The target is the mitochondrial 10 kDa heat shock protein, a co-chaperonin that assists protein folding. The site considered here is a surface of strands, loops and a little helix, mixing charged and hydrophobic side chains.

Target sequence: MATKLKSAKSIVPLLDRILVQRIKADTKTASGIFLPEKSVEKLSEGRVISVGKGGYNKEGKLAQPSVAVGDRVLLPAYGGSNIKVGEEEYSLYRDHELLAIIKE

The binder is a nanobody, with starting sequence: QVQLVESGGGLVQAGGSLRLSCAASGFTISNSNVWWYRQAPGKEREWVAAIPSVEGETWYADSVKGRFTISRDNAKNTVYLQMNSLKPEDTAVYYCNVDYKDPSGEWRSYWGQGTQVTVSA

Structure prediction before any mutation:
């Protein structure tokens, strides 16, 4: 059952979790980098909305997430947990599940 | 067809105010998520503020909370960034980026050309 929340601000990602809104990529980025046509058709992009305070690394230390609010990121084909806030859908990912930051 | 034009930048003394505009054409701004970013010379672009497409929630970077206010005027198809209590570290080119939902229901993203803000001590 999808929980209907009043605001995306109510979602505070825990540990290394990243709240993302999915965005369909244009054929060309603002920086002029041309993505392969097949990659554009199969890959999802997102905008980072909120980031957790960080996760624990192999040494047991708290490590900051690799992304920041506002980053455009390349998303995996699988994974992520969907969350509905009002009429909008967001996805939660672990930091390591994100594939890349797309420089714009 | 889709265009974003930022305006309202300029030179201002510390403590002053500016209102930036991001005027949209070719799509309806009310159905768009709008993000403001800034980039100072030699630095990476950073996020500043956001206003989502629905229900007018607003989000701000910690560095600008309490000083900047983002708003939307649907009648003018324009988003504003009111910048108060400006500091020299706010000097940057400011860009709006829009995420909009096209008629097929898919999200798309566009960038404006930017407007220069210079805050003198």
């Amino acid at each position: 059952m999808a929980t209907k929340l009043k605001s995306a601000k109510s979602i505070v990602p825990l540990l290394d979790r990243i709240l993302v809104q999915r965005i369909k990529a244009d054929t060309k980025t603002a920086s002029g980098i041309f993505l392969p046509e097949k990659s554009v058709e199969k890959l999802s992009e997102g905008r980072v909305i909120s980031v957790g305070k960080g996760g624990y690394n192999k040494e047991g230390k708290l490590a900051q997430p690799s992304v920041a609010v506002g980053d455009r990121v390349l998303l995996p084909a699988y994974g992520g947990s969907n969350i509905k806030v009002g009429e909008e859908e967001y996805s939660l990912y672990r930091d390591h599940e994100l594939l890349a930051i797309i420089k714009e | 067809q889709v265009q974003l034009v930022e305006s309202g930048g300029g030179l201002v003394q510390a403590g002053g105010s500016l209102r930036l505009s991001c005027a949209a054409s070719g799509f309806t701004i009310s159905n768009s998520n709008v993000w403001w970013y800034r980039q100072a010379p030699g630095k990476e672009r950073e996020w500043v503020a956001a206003i989502p497409s629905v229900e007018g929630e607003t989000w701000y970077a910690d560095s600008v909370k309490g000083r900047f206010t983002i708003s939307r005027d649907n009648a003018k198809n324009t988003v504003y960034l009111q910048m108060n209590s400006l500091k020299p570290e706010d000097t940057a080119v400011y860009y709006c980026n829009v995420d909009y939902k096209d008629p097929s229901g898919e999200w798309r993203s566009y960038w404006g050309q930017g407007t220069q803000v210079t805050v003198s001590a």

Residues are numbered sequentially along each chain, not by an antibody scheme, and all mutations are in the nanobody. Structures and binding effects are model predictions, so experiments might show otherwise. Each mutant is compared with the parent sequence, the best design so far.

The starting design has no reliable pose, so S53A, in CDR2, replaces a serine with no known partner. It is predicted to bind worse. The mutant also lacks a clear placement, leaving the cause unexplained.

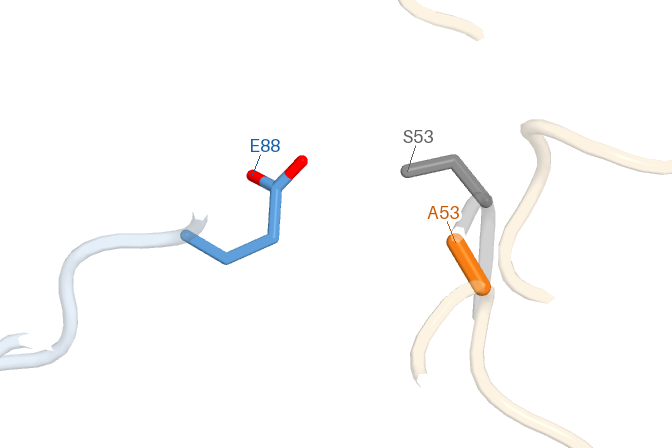
S53A near target E88, with the old side chain gray, the new one orange and target residues blue. Each close-up shows one of several predicted models, with close polar atoms joined by dashes; the text counts only contacts that most of the models share.

D99Y exchanges a CDR3 aspartate, likewise without defined contacts, for an aromatic ring. Predicted binding is weaker. No dependable pose emerges, though the lost charge may matter.

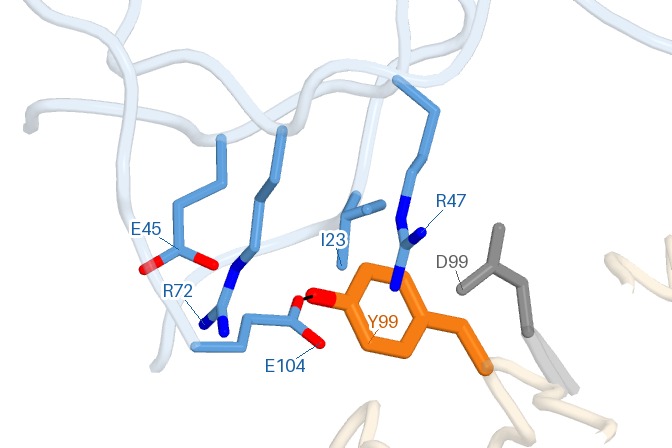
D99Y with target I23, E45, R47, R72 and E104.

Y110W enlarges a CDR3 aromatic whose neighbors are unknown. The mutation is predicted to be neutral, and the pose stays uncertain.

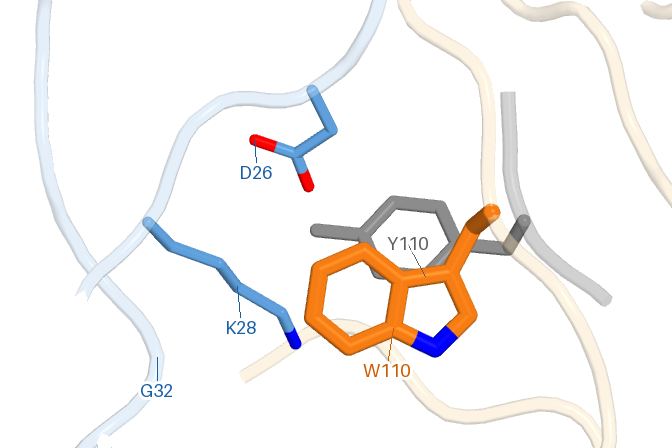
Y110W with target D26, K28 and G32.

R108E reverses a charge in CDR3, again with no established contacts. Predicted binding is about the same. The glutamate forms a salt bridge with target K24, but this brings no net gain, and the starting design remains the parent sequence.

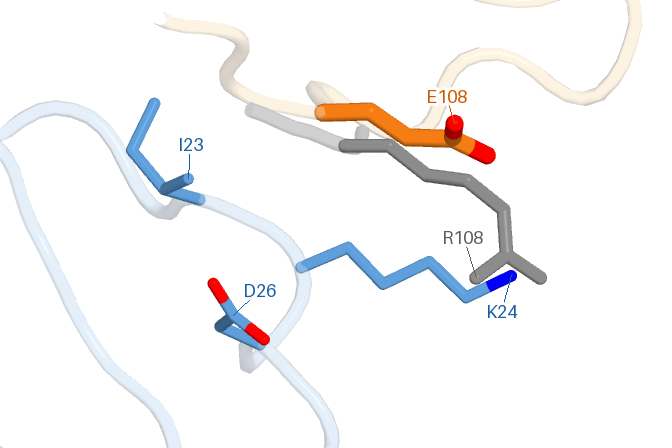
R108E with target I23, K24 and D26.

E55G+W107L shrinks a CDR2 and a CDR3 residue, neither with assignable contacts. The mutant is predicted to bind better and becomes the parent sequence. G55 has no lasting contact, while L107 lies against target Q21, R22 and I23 and forms a main-chain hydrogen bond with target K24. Leucine may let the backbones approach, although this mutant alone cannot apportion credit.

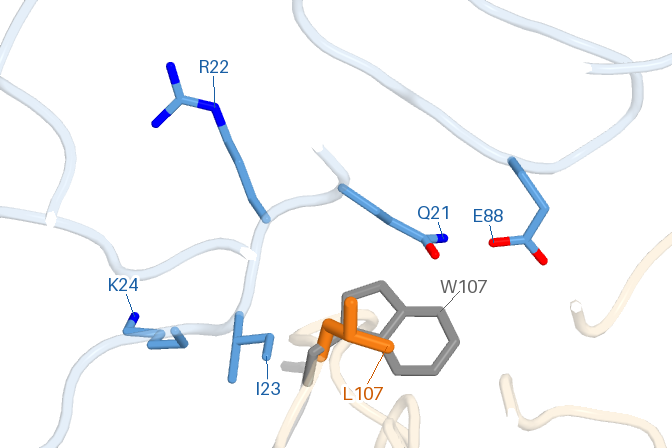
W107L with target Q21, R22, I23, K24 and E88.

S109K replaces a CDR3 serine that rests on target I23 and hydrogen-bonds to target R47. It is predicted to diminish binding. The pose becomes uncertain, plausibly because a long, positive side chain suits the arginine poorly.

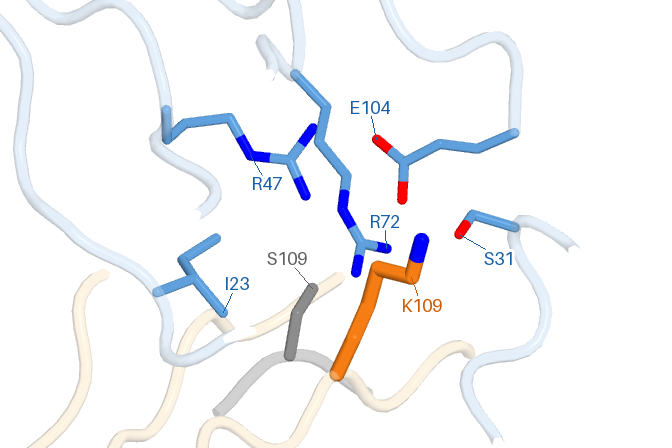
S109K laid onto the parent's pose, with target I23, S31, R47, R72 and E104.

E106D shortens a CDR3 acid lying against target K24. Predicted binding is essentially unchanged. Aspartate keeps the contact, suggesting that either length serves.

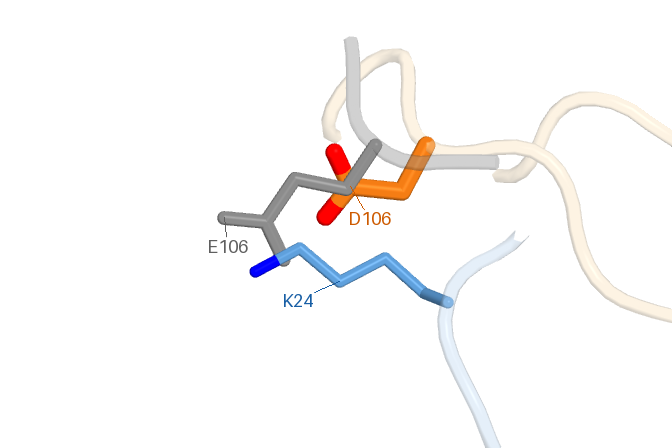
E106D with target K24.

L107W restores tryptophan where leucine contacts target Q21 through K24. This is predicted to be deleterious, and the pose is no longer well defined. Because G55 is still present, the comparison shows that leucine contributes in its own right, perhaps because tryptophan is too bulky here.

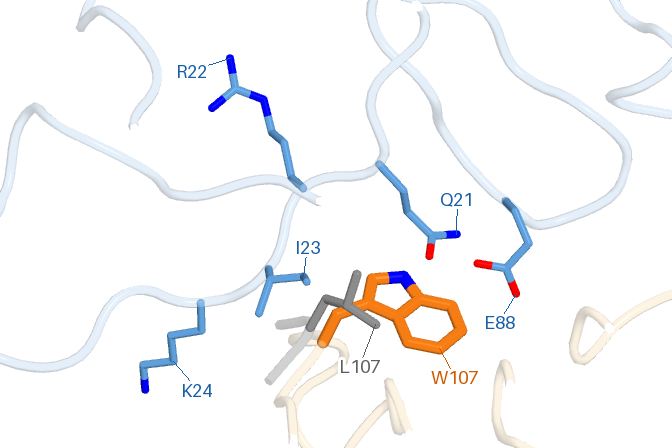
L107W with target Q21, R22, I23, K24 and E88.

W35Y+E57W alters two contact residues. In CDR1, W35 covers target R47, I49, V69 and G70; in CDR2, E57 hydrogen-bonds to target S7 and touches target K9. Predicted binding is far weaker, with no reliable pose. Either a smaller ring on the largely hydrophobic patch or the loss of an acid near lysine could be responsible.

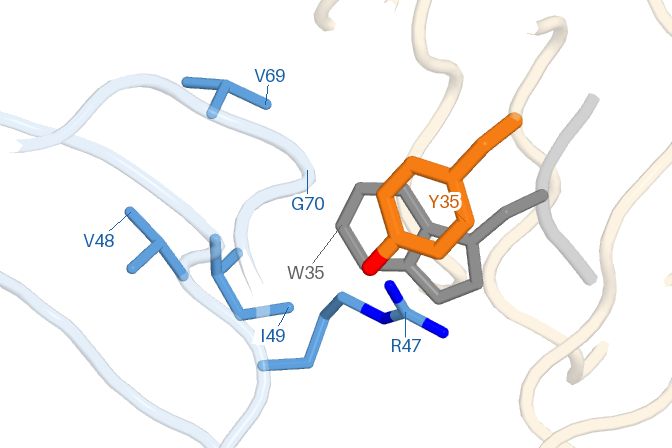
W35Y with target R47, V48, I49, V69 and G70.

P52W replaces a CDR2 proline that only grazes target Y90. It is predicted to boost binding and joins the parent sequence. Tryptophan reaches target I49 and hydrogen-bonds to target Y90, which probably outweighs the lost contact between nanobody V54 and target E88.

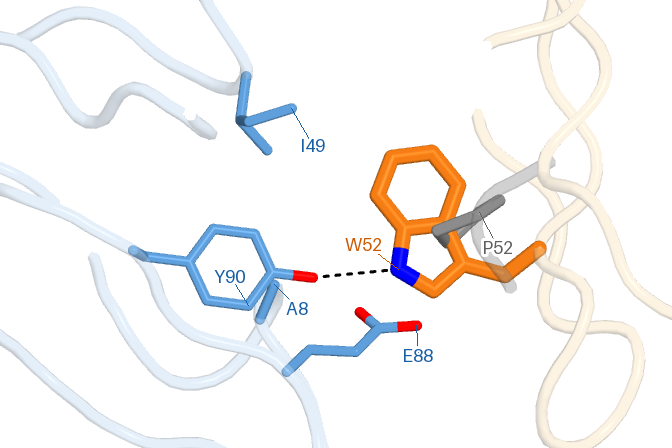
P52W with target A8, I49, E88 and Y90.

R108K keeps the positive charge of an arginine that lies against target K24 despite their like charges. The mutant is predicted to bind worse. Lysine makes no persistent contact, so packing may offset the repulsion for arginine. The earlier glutamate, on another background, also touched target K24 and was tolerated.

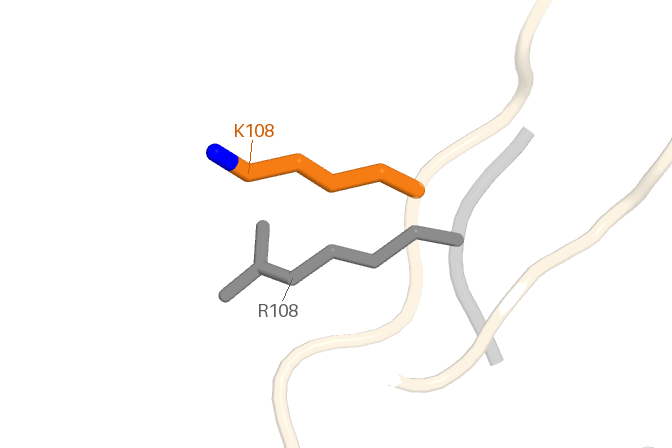
R108K, with the parent laid onto the mutant's pose and no target residue near enough to draw.

L107F puts a ring in place of the leucine, which now touches target Q21 and bonds to the target K24 backbone. The effect is predicted to be neutral. Phenylalanine preserves both interactions and adds contact with target E88, so there seems to be room for a single ring. Leucine is retained.

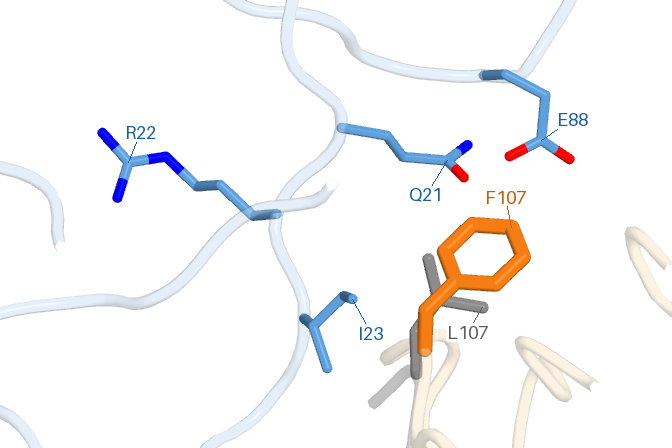
L107F with target Q21, R22, I23 and E88.

W35Y+E106P changes the tryptophan over target R47, I49, V69 and G70 together with the glutamate beside target K24. It is predicted to bind much worse, and its placement is unclear. W35Y is common to two large losses but is never tested alone, and proline could itself distort CDR3.

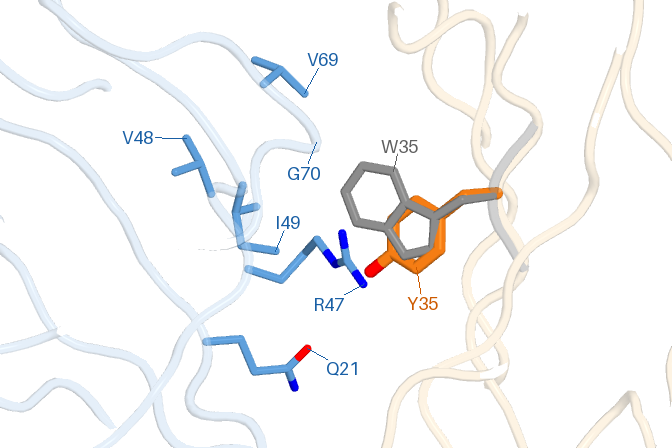
W35Y laid onto the parent's pose, with target Q21, R47, V48, I49, V69 and G70.

W52L gives up the tryptophan that meets target I49 and hydrogen-bonds to target Y90. Predicted binding is far stronger, and this mutant becomes the parent sequence. Leucine merely brushes target A8, I49 and Y90, but nanobody V54 now settles on target V85 and Y90. Nanobody E57 gains packing on target S7 and loses it on K9, while nanobody Y37 loses a hydrogen bond to target R47. The benefit is probably indirect: leucine may let CDR2 seat better than either proline or tryptophan does.

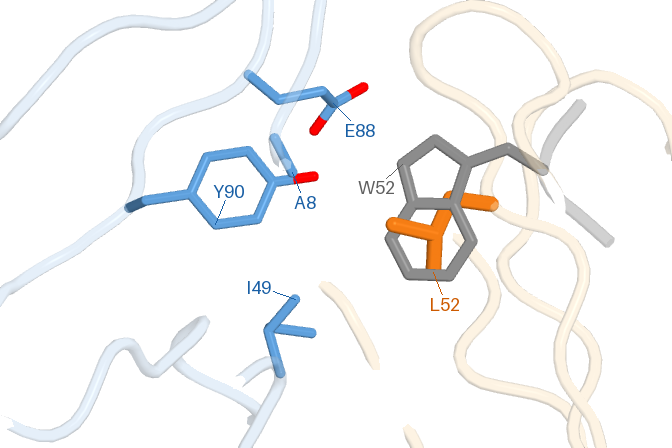
W52L with target A8, I49, E88 and Y90.

L52Q+Y100G makes that lightly touching leucine polar and removes a CDR3 ring with no stable target contact. The pair is predicted to be strongly deleterious. Q52 grazes the same residues and G100 has no steady partner, yet nanobody V54 leaves target V85 and Y90, and nanobody E57 loses its hydrogen bond to the target A8 backbone. Polarity at 52 or a looser CDR3 could each unsettle the fit.

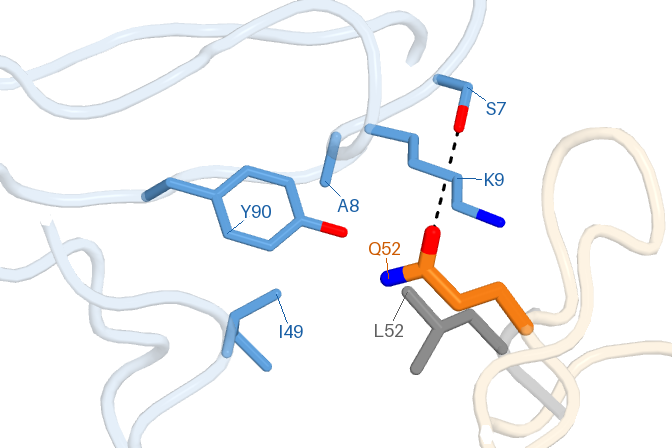
L52Q with target S7, A8, K9, I49 and Y90.

G55Y+N97G enlarges a CDR2 glycine that skims target K6 and removes a CDR3 asparagine that hydrogen-bonds to target R47. The mutant is predicted to bind far worse. Y55 rests on target K6 and nanobody R45 gains a salt bridge with target E104, but the bond from position 97 disappears, as does the packing of nanobody V54 on target Y90. These losses probably dominate, although the two mutations cannot be separated.

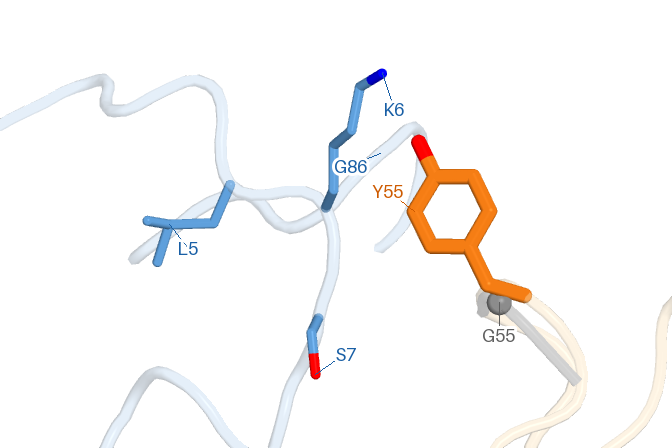
G55Y with target L5, K6, S7 and G86.

The best design carries P52L+E55G+W107L. It has a confidently modelled interface and is predicted to bind far better than the starting design.

Final sequence: QVQLVESGGGLVQAGGSLRLSCAASGFTISNSNVWWYRQAPGKEREWVAAILSVGGETWYADSVKGRFTISRDNAKNTVYLQMNSLKPEDTAVYYCNVDYKDPSGELRSYWGQGTQVTVSA

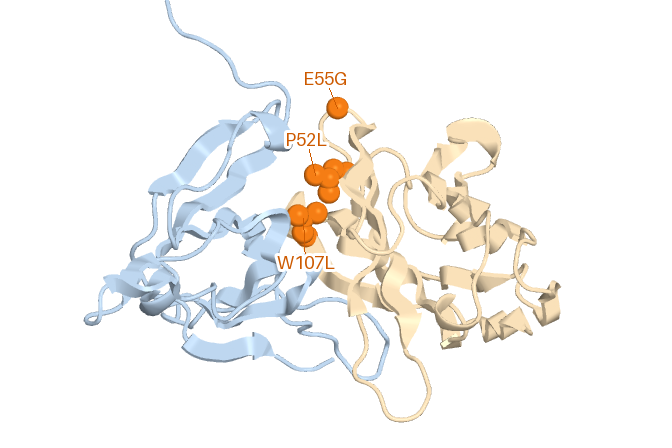
The final complex, with the target pale blue, the nanobody pale orange and side chains that differ from the start as orange spheres.

The predictions favor a binder that covers the target's hydrophobic patches and supplies partners for the charges around them. Nanobody W35 and W47 provide broad aromatic surfaces over the patch containing target I49 and V69, W59 covers target A8, K9 and S50, and V54 sits on target V85 and Y90. Target R47 is met by compact polar or acidic side chains, nanobody N97, D99 and S109. Nanobody E57 hydrogen-bonds along target S7 to K9, and salt bridges join nanobody E44, K101 and E106 to target K103, E88 and K24, respectively.

Moderate size is favored at two nanobody positions: leucine at 52, and leucine or phenylalanine at 107, where the backbone pairs with target K24. The predictions argue against tryptophan at 107, lysine at 108 or 109, tyrosine at 99 and alanine at 53. More tentatively, since the evidence comes from double mutants, they favor leaving nanobody W35, G55, E57, N97 and Y100 intact and keeping position 52 nonpolar. An added contact is not enough on its own, and the changes most worth avoiding appear to be those that unseat the surrounding loops.